The target is a bacterial ribbon-helix-helix domain-containing protein.

Target sequence: MGRSTHFRLMNPLEPHTRNVTIGGNRTSIRLERQFWSGLEEIVTREGVPMNALVSRIRASQRGDGSLSSAVRVFIQAYFFALAHNRRPVVPKGYA

Starting antibody Fv, numbered sequentially along each chain: VH: QVQLVQSGAEVKKPGASVKVSCKASGYTFTHHYMHWVRQAPGQGLEWMGEINPANGDTNYNEKFKSRVTMTRDTSTSTVYMELSSLRSEDTAVYYCARGQLFDALLLWGQGTTVTVSS VL: DIQMTQSPSSLSASVGDRVTITCRASQGSDNDLAWYQQKPGKAPKLLIYSASERQTGVPSRFSGSGSGTDFTFTISSLQPEDIATYYCQQSSGNSYTFGQGTKLEIK

Every structure here, and every gain, loss or tie in binding, is a computational estimate rather than a measurement.

## Heavy-chain His32 to Lys

The affinity of the heavy-chain His32 to Lys variant is estimated to be close to that of the starting design. Both CDR-H1 side chains hydrogen-bond to the backbone of target Arg45. Lysine trades packing on Arg45 for a salt bridge with target Glu46, apparently an even exchange. The starting design remains the current lead.

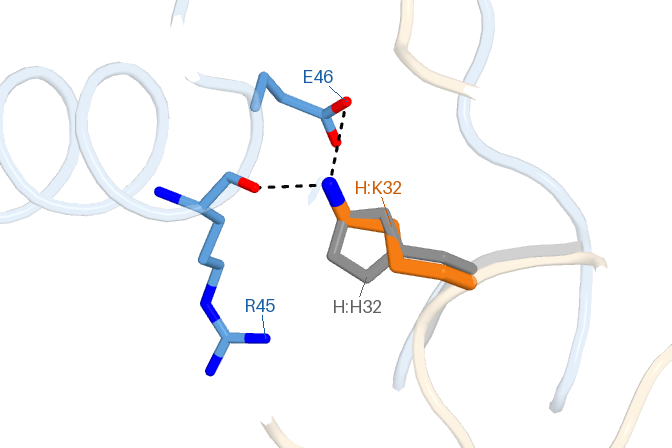
Heavy-chain His32 to Lys beside target Arg45 and Glu46, with the old side chain gray, the new one orange and target residues blue. In every panel, a dashed line is a polar contact in that particular model; the text goes by what most predictions agree on, which may be fewer bonds.

## Heavy-chain Leu106 to Gln

Changing heavy-chain Leu106 to Gln is predicted to strengthen binding. This CDR-H3 leucine only grazes target Glu46 and Gly47, whereas glutamine hydrogen-bonds to the backbone of both. An amide probably suits these polar backbone groups better than a hydrocarbon does. Elsewhere, heavy-chain Asp103 gains a salt bridge with target Lys92, and heavy-chain His32 stops packing against target Arg45. This variant becomes the current lead.

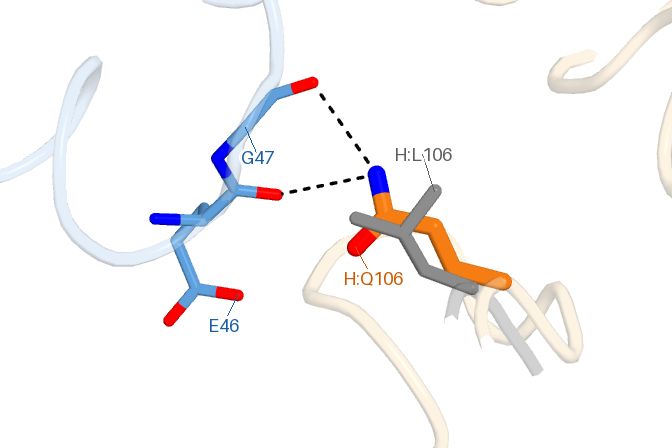
Heavy-chain Leu106 to Gln, with target Glu46 and Gly47.

## Heavy-chain Asn52 to Asp

For heavy-chain Asn52 to Asp, the computed verdict is a severely impaired binder. The CDR-H2 asparagine hydrogen-bonds to the backbone of target Asn85. The variant cannot be placed reliably on the target, so its contacts are unknown. A negative charge may be poorly tolerated beside backbone carbonyls. Asparagine stays.

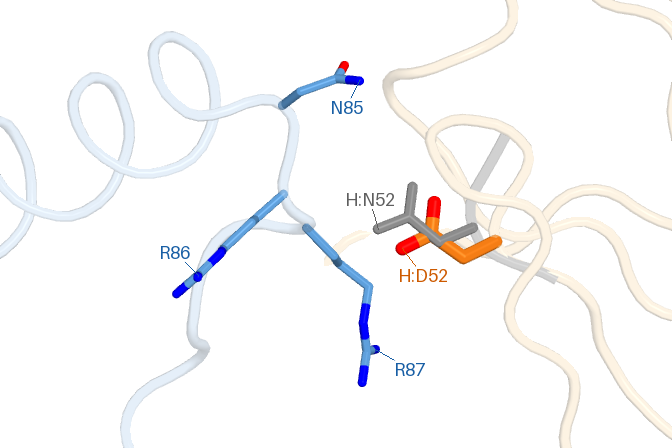
Heavy-chain Asn52 to Asp, with target Asn85, Arg86 and Arg87.

## Heavy-chain Leu101 to Ile

Heavy-chain Leu101 to Ile is predicted to be favorable for binding. Either CDR-H3 residue hydrogen-bonds through its backbone to target Glu46 and nestles among target Glu46, Phe74, Tyr78, Pro88, Val89 and Val90. The unchanged contacts do not explain the gain, though isoleucine's branching may fit this largely hydrophobic patch better. The change joins Gln106 in the current lead.

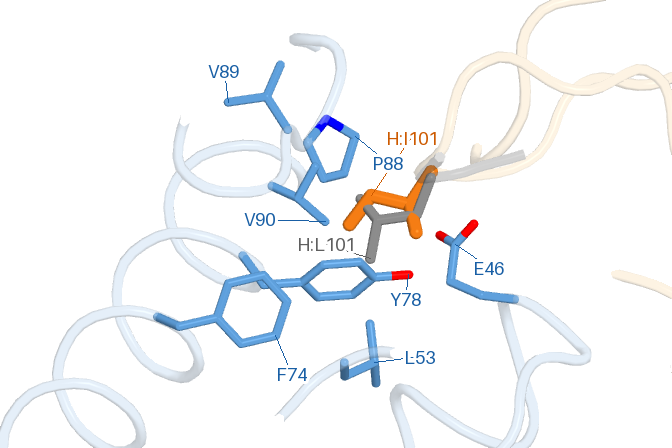
Heavy-chain Leu101 to Ile among target residues including Glu46, Phe74, Tyr78 and Val90.

## Light-chain Ser29 to Ile

The light-chain Ser29 to Ile variant has a lower estimated affinity than the current lead. Neither residue makes a lasting target contact from this CDR-L1 position, so any cause is presumably indirect. Neighboring light-chain Asp30 loses its packing on target Lys92, while heavy-chain Asp103 gains a salt bridge with target Arg87. The change is dropped.

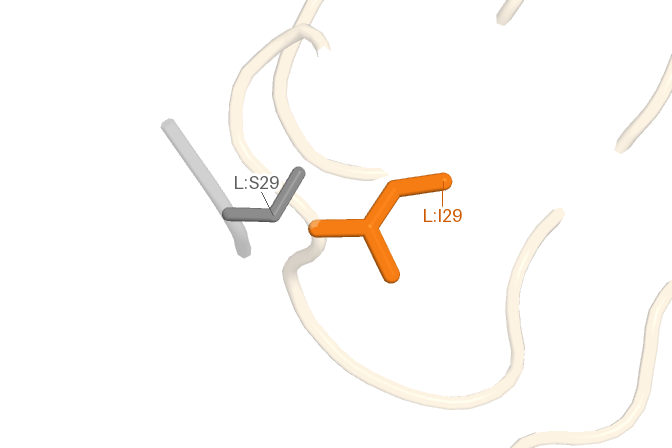
Light-chain Ser29 to Ile, with no target residue close enough to draw.

## Light-chain Asp30 to Ser

Changing light-chain Asp30 to Ser is expected to leave binding about as it is. The CDR-L1 aspartate rests against target Lys92, while serine only brushes Lys92 and Gly93. That packing seems to contribute little. The current lead is unchanged.

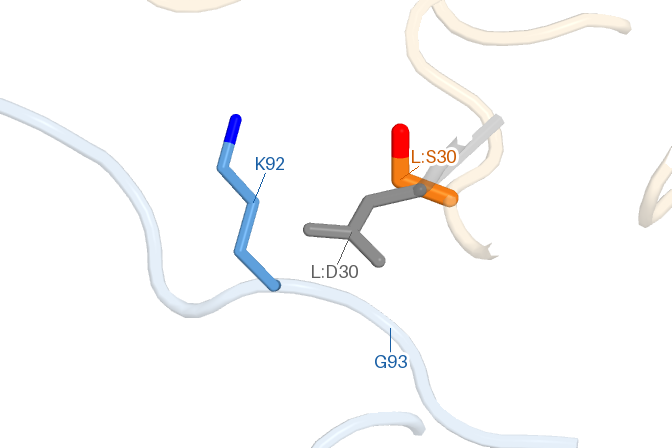
Light-chain Asp30 to Ser, with target Lys92 and Gly93.

## Light-chain Ser92 to Tyr

For light-chain Ser92 to Tyr, the prediction is a roughly equivalent binder. Neither side chain steadily engages the target from this CDR-L3 site, so the added ring appears to find no partner. Serine is kept.

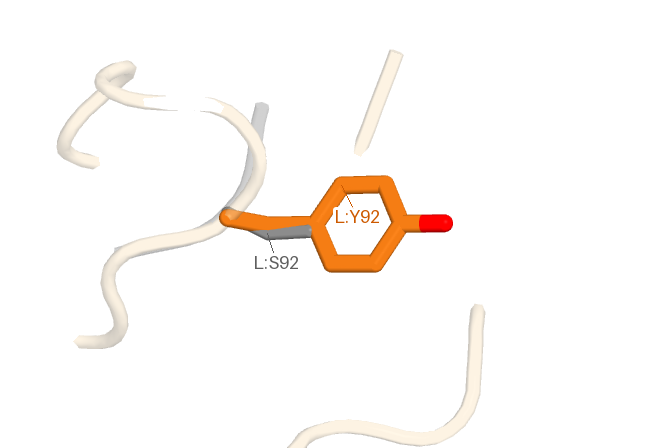
Light-chain Ser92 to Tyr, with no target residue in drawing range.

## Light-chain Asn31 to Asp

Light-chain Asn31 to Asp is computed to be about neutral for binding. Both CDR-L1 residues make only glancing contact with target Arg56. Elsewhere, heavy-chain Asn55 gains packing on target Asn85 and light-chain Asp30 forms a salt bridge with target Lys92, while heavy-chain His31 loses packing on target Leu82. The current lead stands.

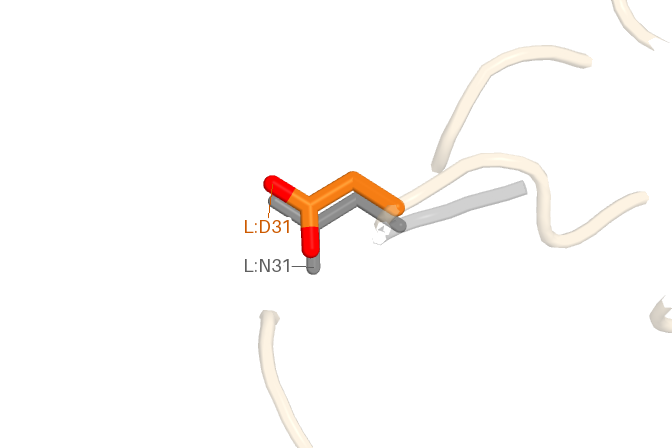
Light-chain Asn31 to Asp, with no target residue near enough to show.

## Heavy-chain Phe102 to Trp

The affinity of the heavy-chain Phe102 to Trp variant is estimated to be far below that of the current lead. This CDR-H3 phenylalanine lies against target Val48, Ala52, Leu53, Arg56 and Val90. Tryptophan keeps all but Ala52, and adjacent heavy-chain Ile101 loses its contact with target Pro88. The larger ring probably fits this hydrophobic site poorly, and a salt bridge gained between heavy-chain Asp103 and target Arg87 does not compensate. Phenylalanine stays.

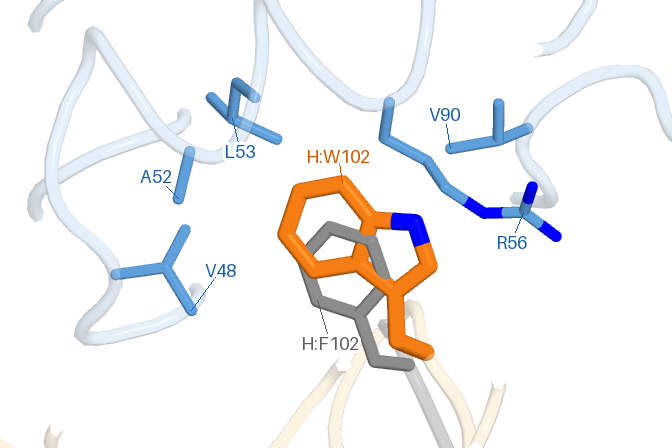
Heavy-chain Phe102 to Trp, with target Val48, Ala52, Leu53, Arg56 and Val90.

## Light-chain Tyr49 to Lys

Changing light-chain Tyr49 to Lys is predicted to weaken binding greatly. This framework tyrosine sits against target Val48, and the variant yields no trustworthy bound structure. A flexible, charged side chain is likely a poor substitute for a ring beside valine. The change is rejected.

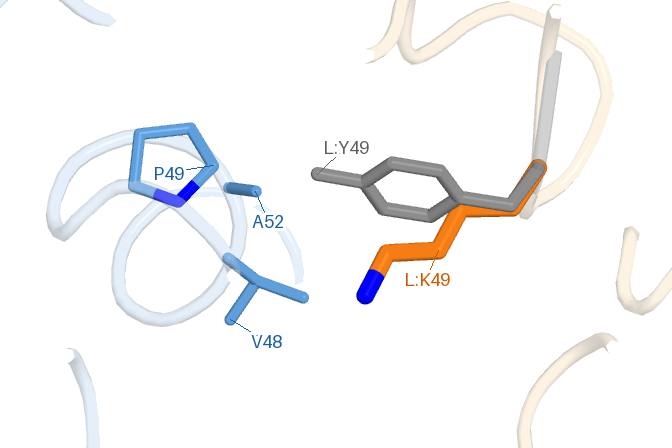
Light-chain Tyr49 to Lys, overlaid on the earlier design's pose, with target Val48, Pro49 and Ala52.

## Light-chain Ser50 to Lys

For light-chain Ser50 to Lys, the computed verdict is a much poorer binder. The CDR-L2 serine hydrogen-bonds to target Arg56. With lysine the binding orientation is uncertain, but added bulk and a positive charge beside arginine are plausible causes. Serine remains.

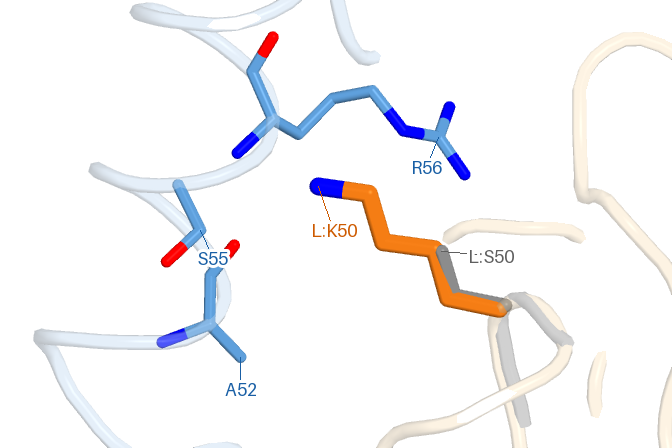
Light-chain Ser50 to Lys, overlaid on the earlier design's pose, with target Ala52, Ser55 and Arg56.

## Heavy-chain His31 to Arg

Heavy-chain His31 to Arg is predicted to be unfavorable for binding. The CDR-H1 histidine hydrogen-bonds to target Arg45 and touches target Leu82. Arginine gives up both interactions and lies against Arg45, where the like charges probably repel. Packing on target Asn85 also shifts from heavy-chain Ala54 to Asn55. The current lead keeps histidine.

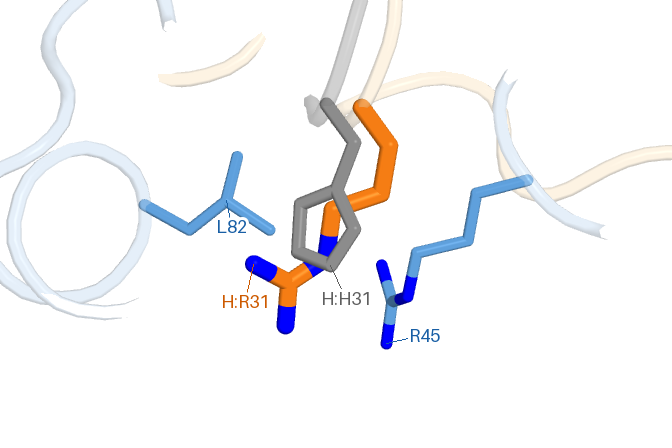
Heavy-chain His31 to Arg, with target Arg45 and Leu82.

## Heavy-chain Tyr33 to Thr and Asn52 to Phe, light-chain Asp30 to Ser

The variant combining heavy-chain Tyr33 to Thr, heavy-chain Asn52 to Phe and light-chain Asp30 to Ser has a higher estimated affinity than the current lead. In CDR-H1, threonine preserves tyrosine's packing against target Arg87. Phenylalanine gives up the hydrogen bond to the backbone of target Asn85 and instead lies along target Arg86, Arg87 and Pro88. Serine loses the contact with target Lys92.

Target Arg87 also gains a salt bridge with heavy-chain Asp103 and a hydrogen bond with light-chain Tyr96, while heavy-chain Ile101 loses packing on target Pro88. The smaller threonine may leave room for the new ring. The serine change was about neutral alone, which points toward the heavy-chain pair, but no single change can take the credit. All three enter the current lead.

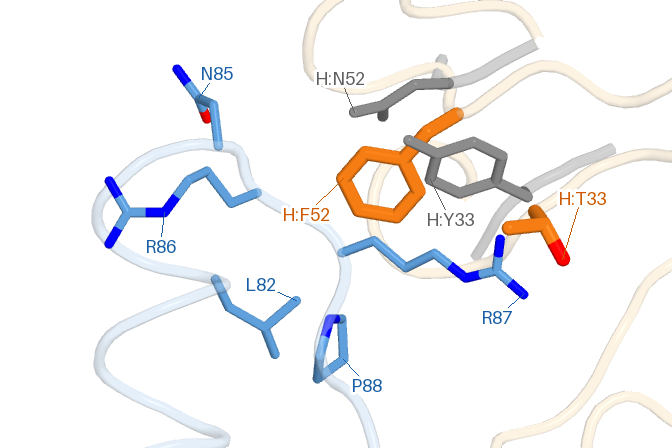
Heavy-chain Asn52 to Phe and Tyr33 to Thr, with target Leu82, Asn85, Arg86, Arg87 and Pro88.

## Light-chain Ser29 to Ile, revisited

In this background, light-chain Ser29 to Ile is predicted to leave binding much as it is. Again neither residue holds a target contact. Heavy-chain Ile101 exchanges packing on target Phe74 for Pro88, and light-chain Asn31 gains a hydrogen bond to target Arg56. The earlier penalty may have depended on neighboring light-chain Asp30, now replaced. The change is not kept.

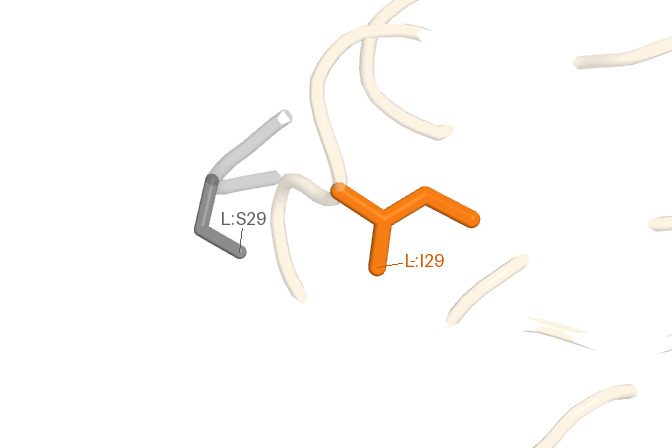
Light-chain Ser29 to Ile, again with no target residue close enough to draw.

## Heavy-chain Asp57 to Glu, light-chain Asn31 to Asp and Ser92 to Tyr

For heavy-chain Asp57 to Glu together with light-chain Asn31 to Asp and Ser92 to Tyr, the prediction is a comparable binder. Heavy-chain position 57, in CDR-H2, and light-chain position 92 lack stable target contacts before and after. Light-chain Asp31 turns a marginal contact with target Arg56 into a salt bridge, whose benefit may be offset by the cost of shedding water. None of these changes is carried forward.

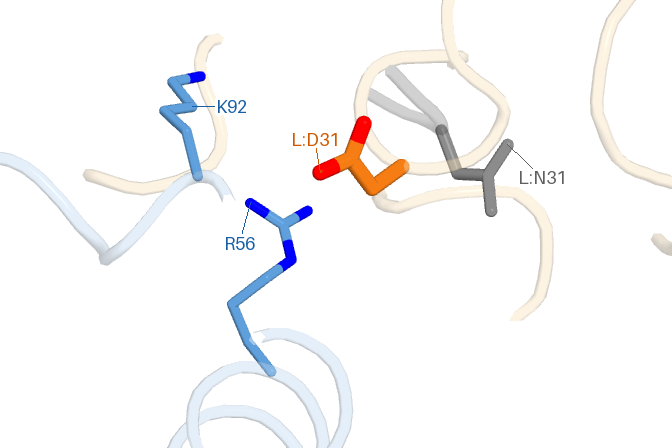
Light-chain Asn31 to Asp, with target Arg56 and Lys92.

## The final design and what the target favors

The best design carries heavy-chain Tyr33 to Thr, Asn52 to Phe, Leu101 to Ile and Leu106 to Gln, plus light-chain Asp30 to Ser. It is predicted to bind far better than the starting design, and its interface is modelled with confidence.

Final sequence: VH: QVQLVQSGAEVKKPGASVKVSCKASGYTFTHHTMHWVRQAPGQGLEWMGEIFPANGDTNYNEKFKSRVTMTRDTSTSTVYMELSSLRSEDTAVYYCARGQIFDALQLWGQGTTVTVSS VL: DIQMTQSPSSLSASVGDRVTITCRASQGSSNDLAWYQQKPGKAPKLLIYSASERQTGVPSRFSGSGSGTDFTFTISSLQPEDIATYYCQQSSGNSYTFGQGTKLEIK

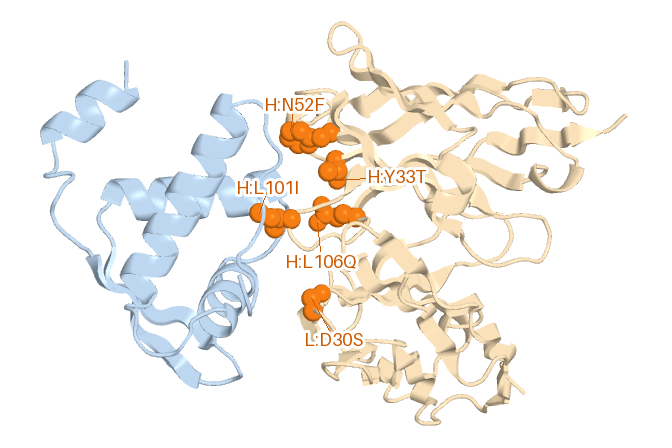
The final complex, with the target pale blue, the binder pale orange and side chains that differ from the start as orange spheres.

The predictions favor a closely fitted hydrophobic core: heavy-chain Ile101 against target Phe74, Tyr78, Val89 and Val90, heavy-chain Phe102 against target Val48 and Leu53, and light-chain Tyr49 beside that same Val48.

Around this core they favor neutral hydrogen-bonding side chains: heavy-chain Gln106 for the backbone of target Glu46 and Gly47, heavy-chain His31 for target Arg45, and light-chain Ser50 for target Arg56. At the target's Arg87 loop, the preferred design pairs heavy-chain Thr33 with Phe52, while heavy-chain Glu50 and Asp103 supply salt bridges.

They disfavor positive charge beside target Arg45 or Arg56, lysine at light-chain position 49, aspartate at heavy-chain position 52 and the bulkier tryptophan at heavy-chain position 102. Extra peripheral salt bridges, and larger side chains that do not reach the target, bring no predicted gain.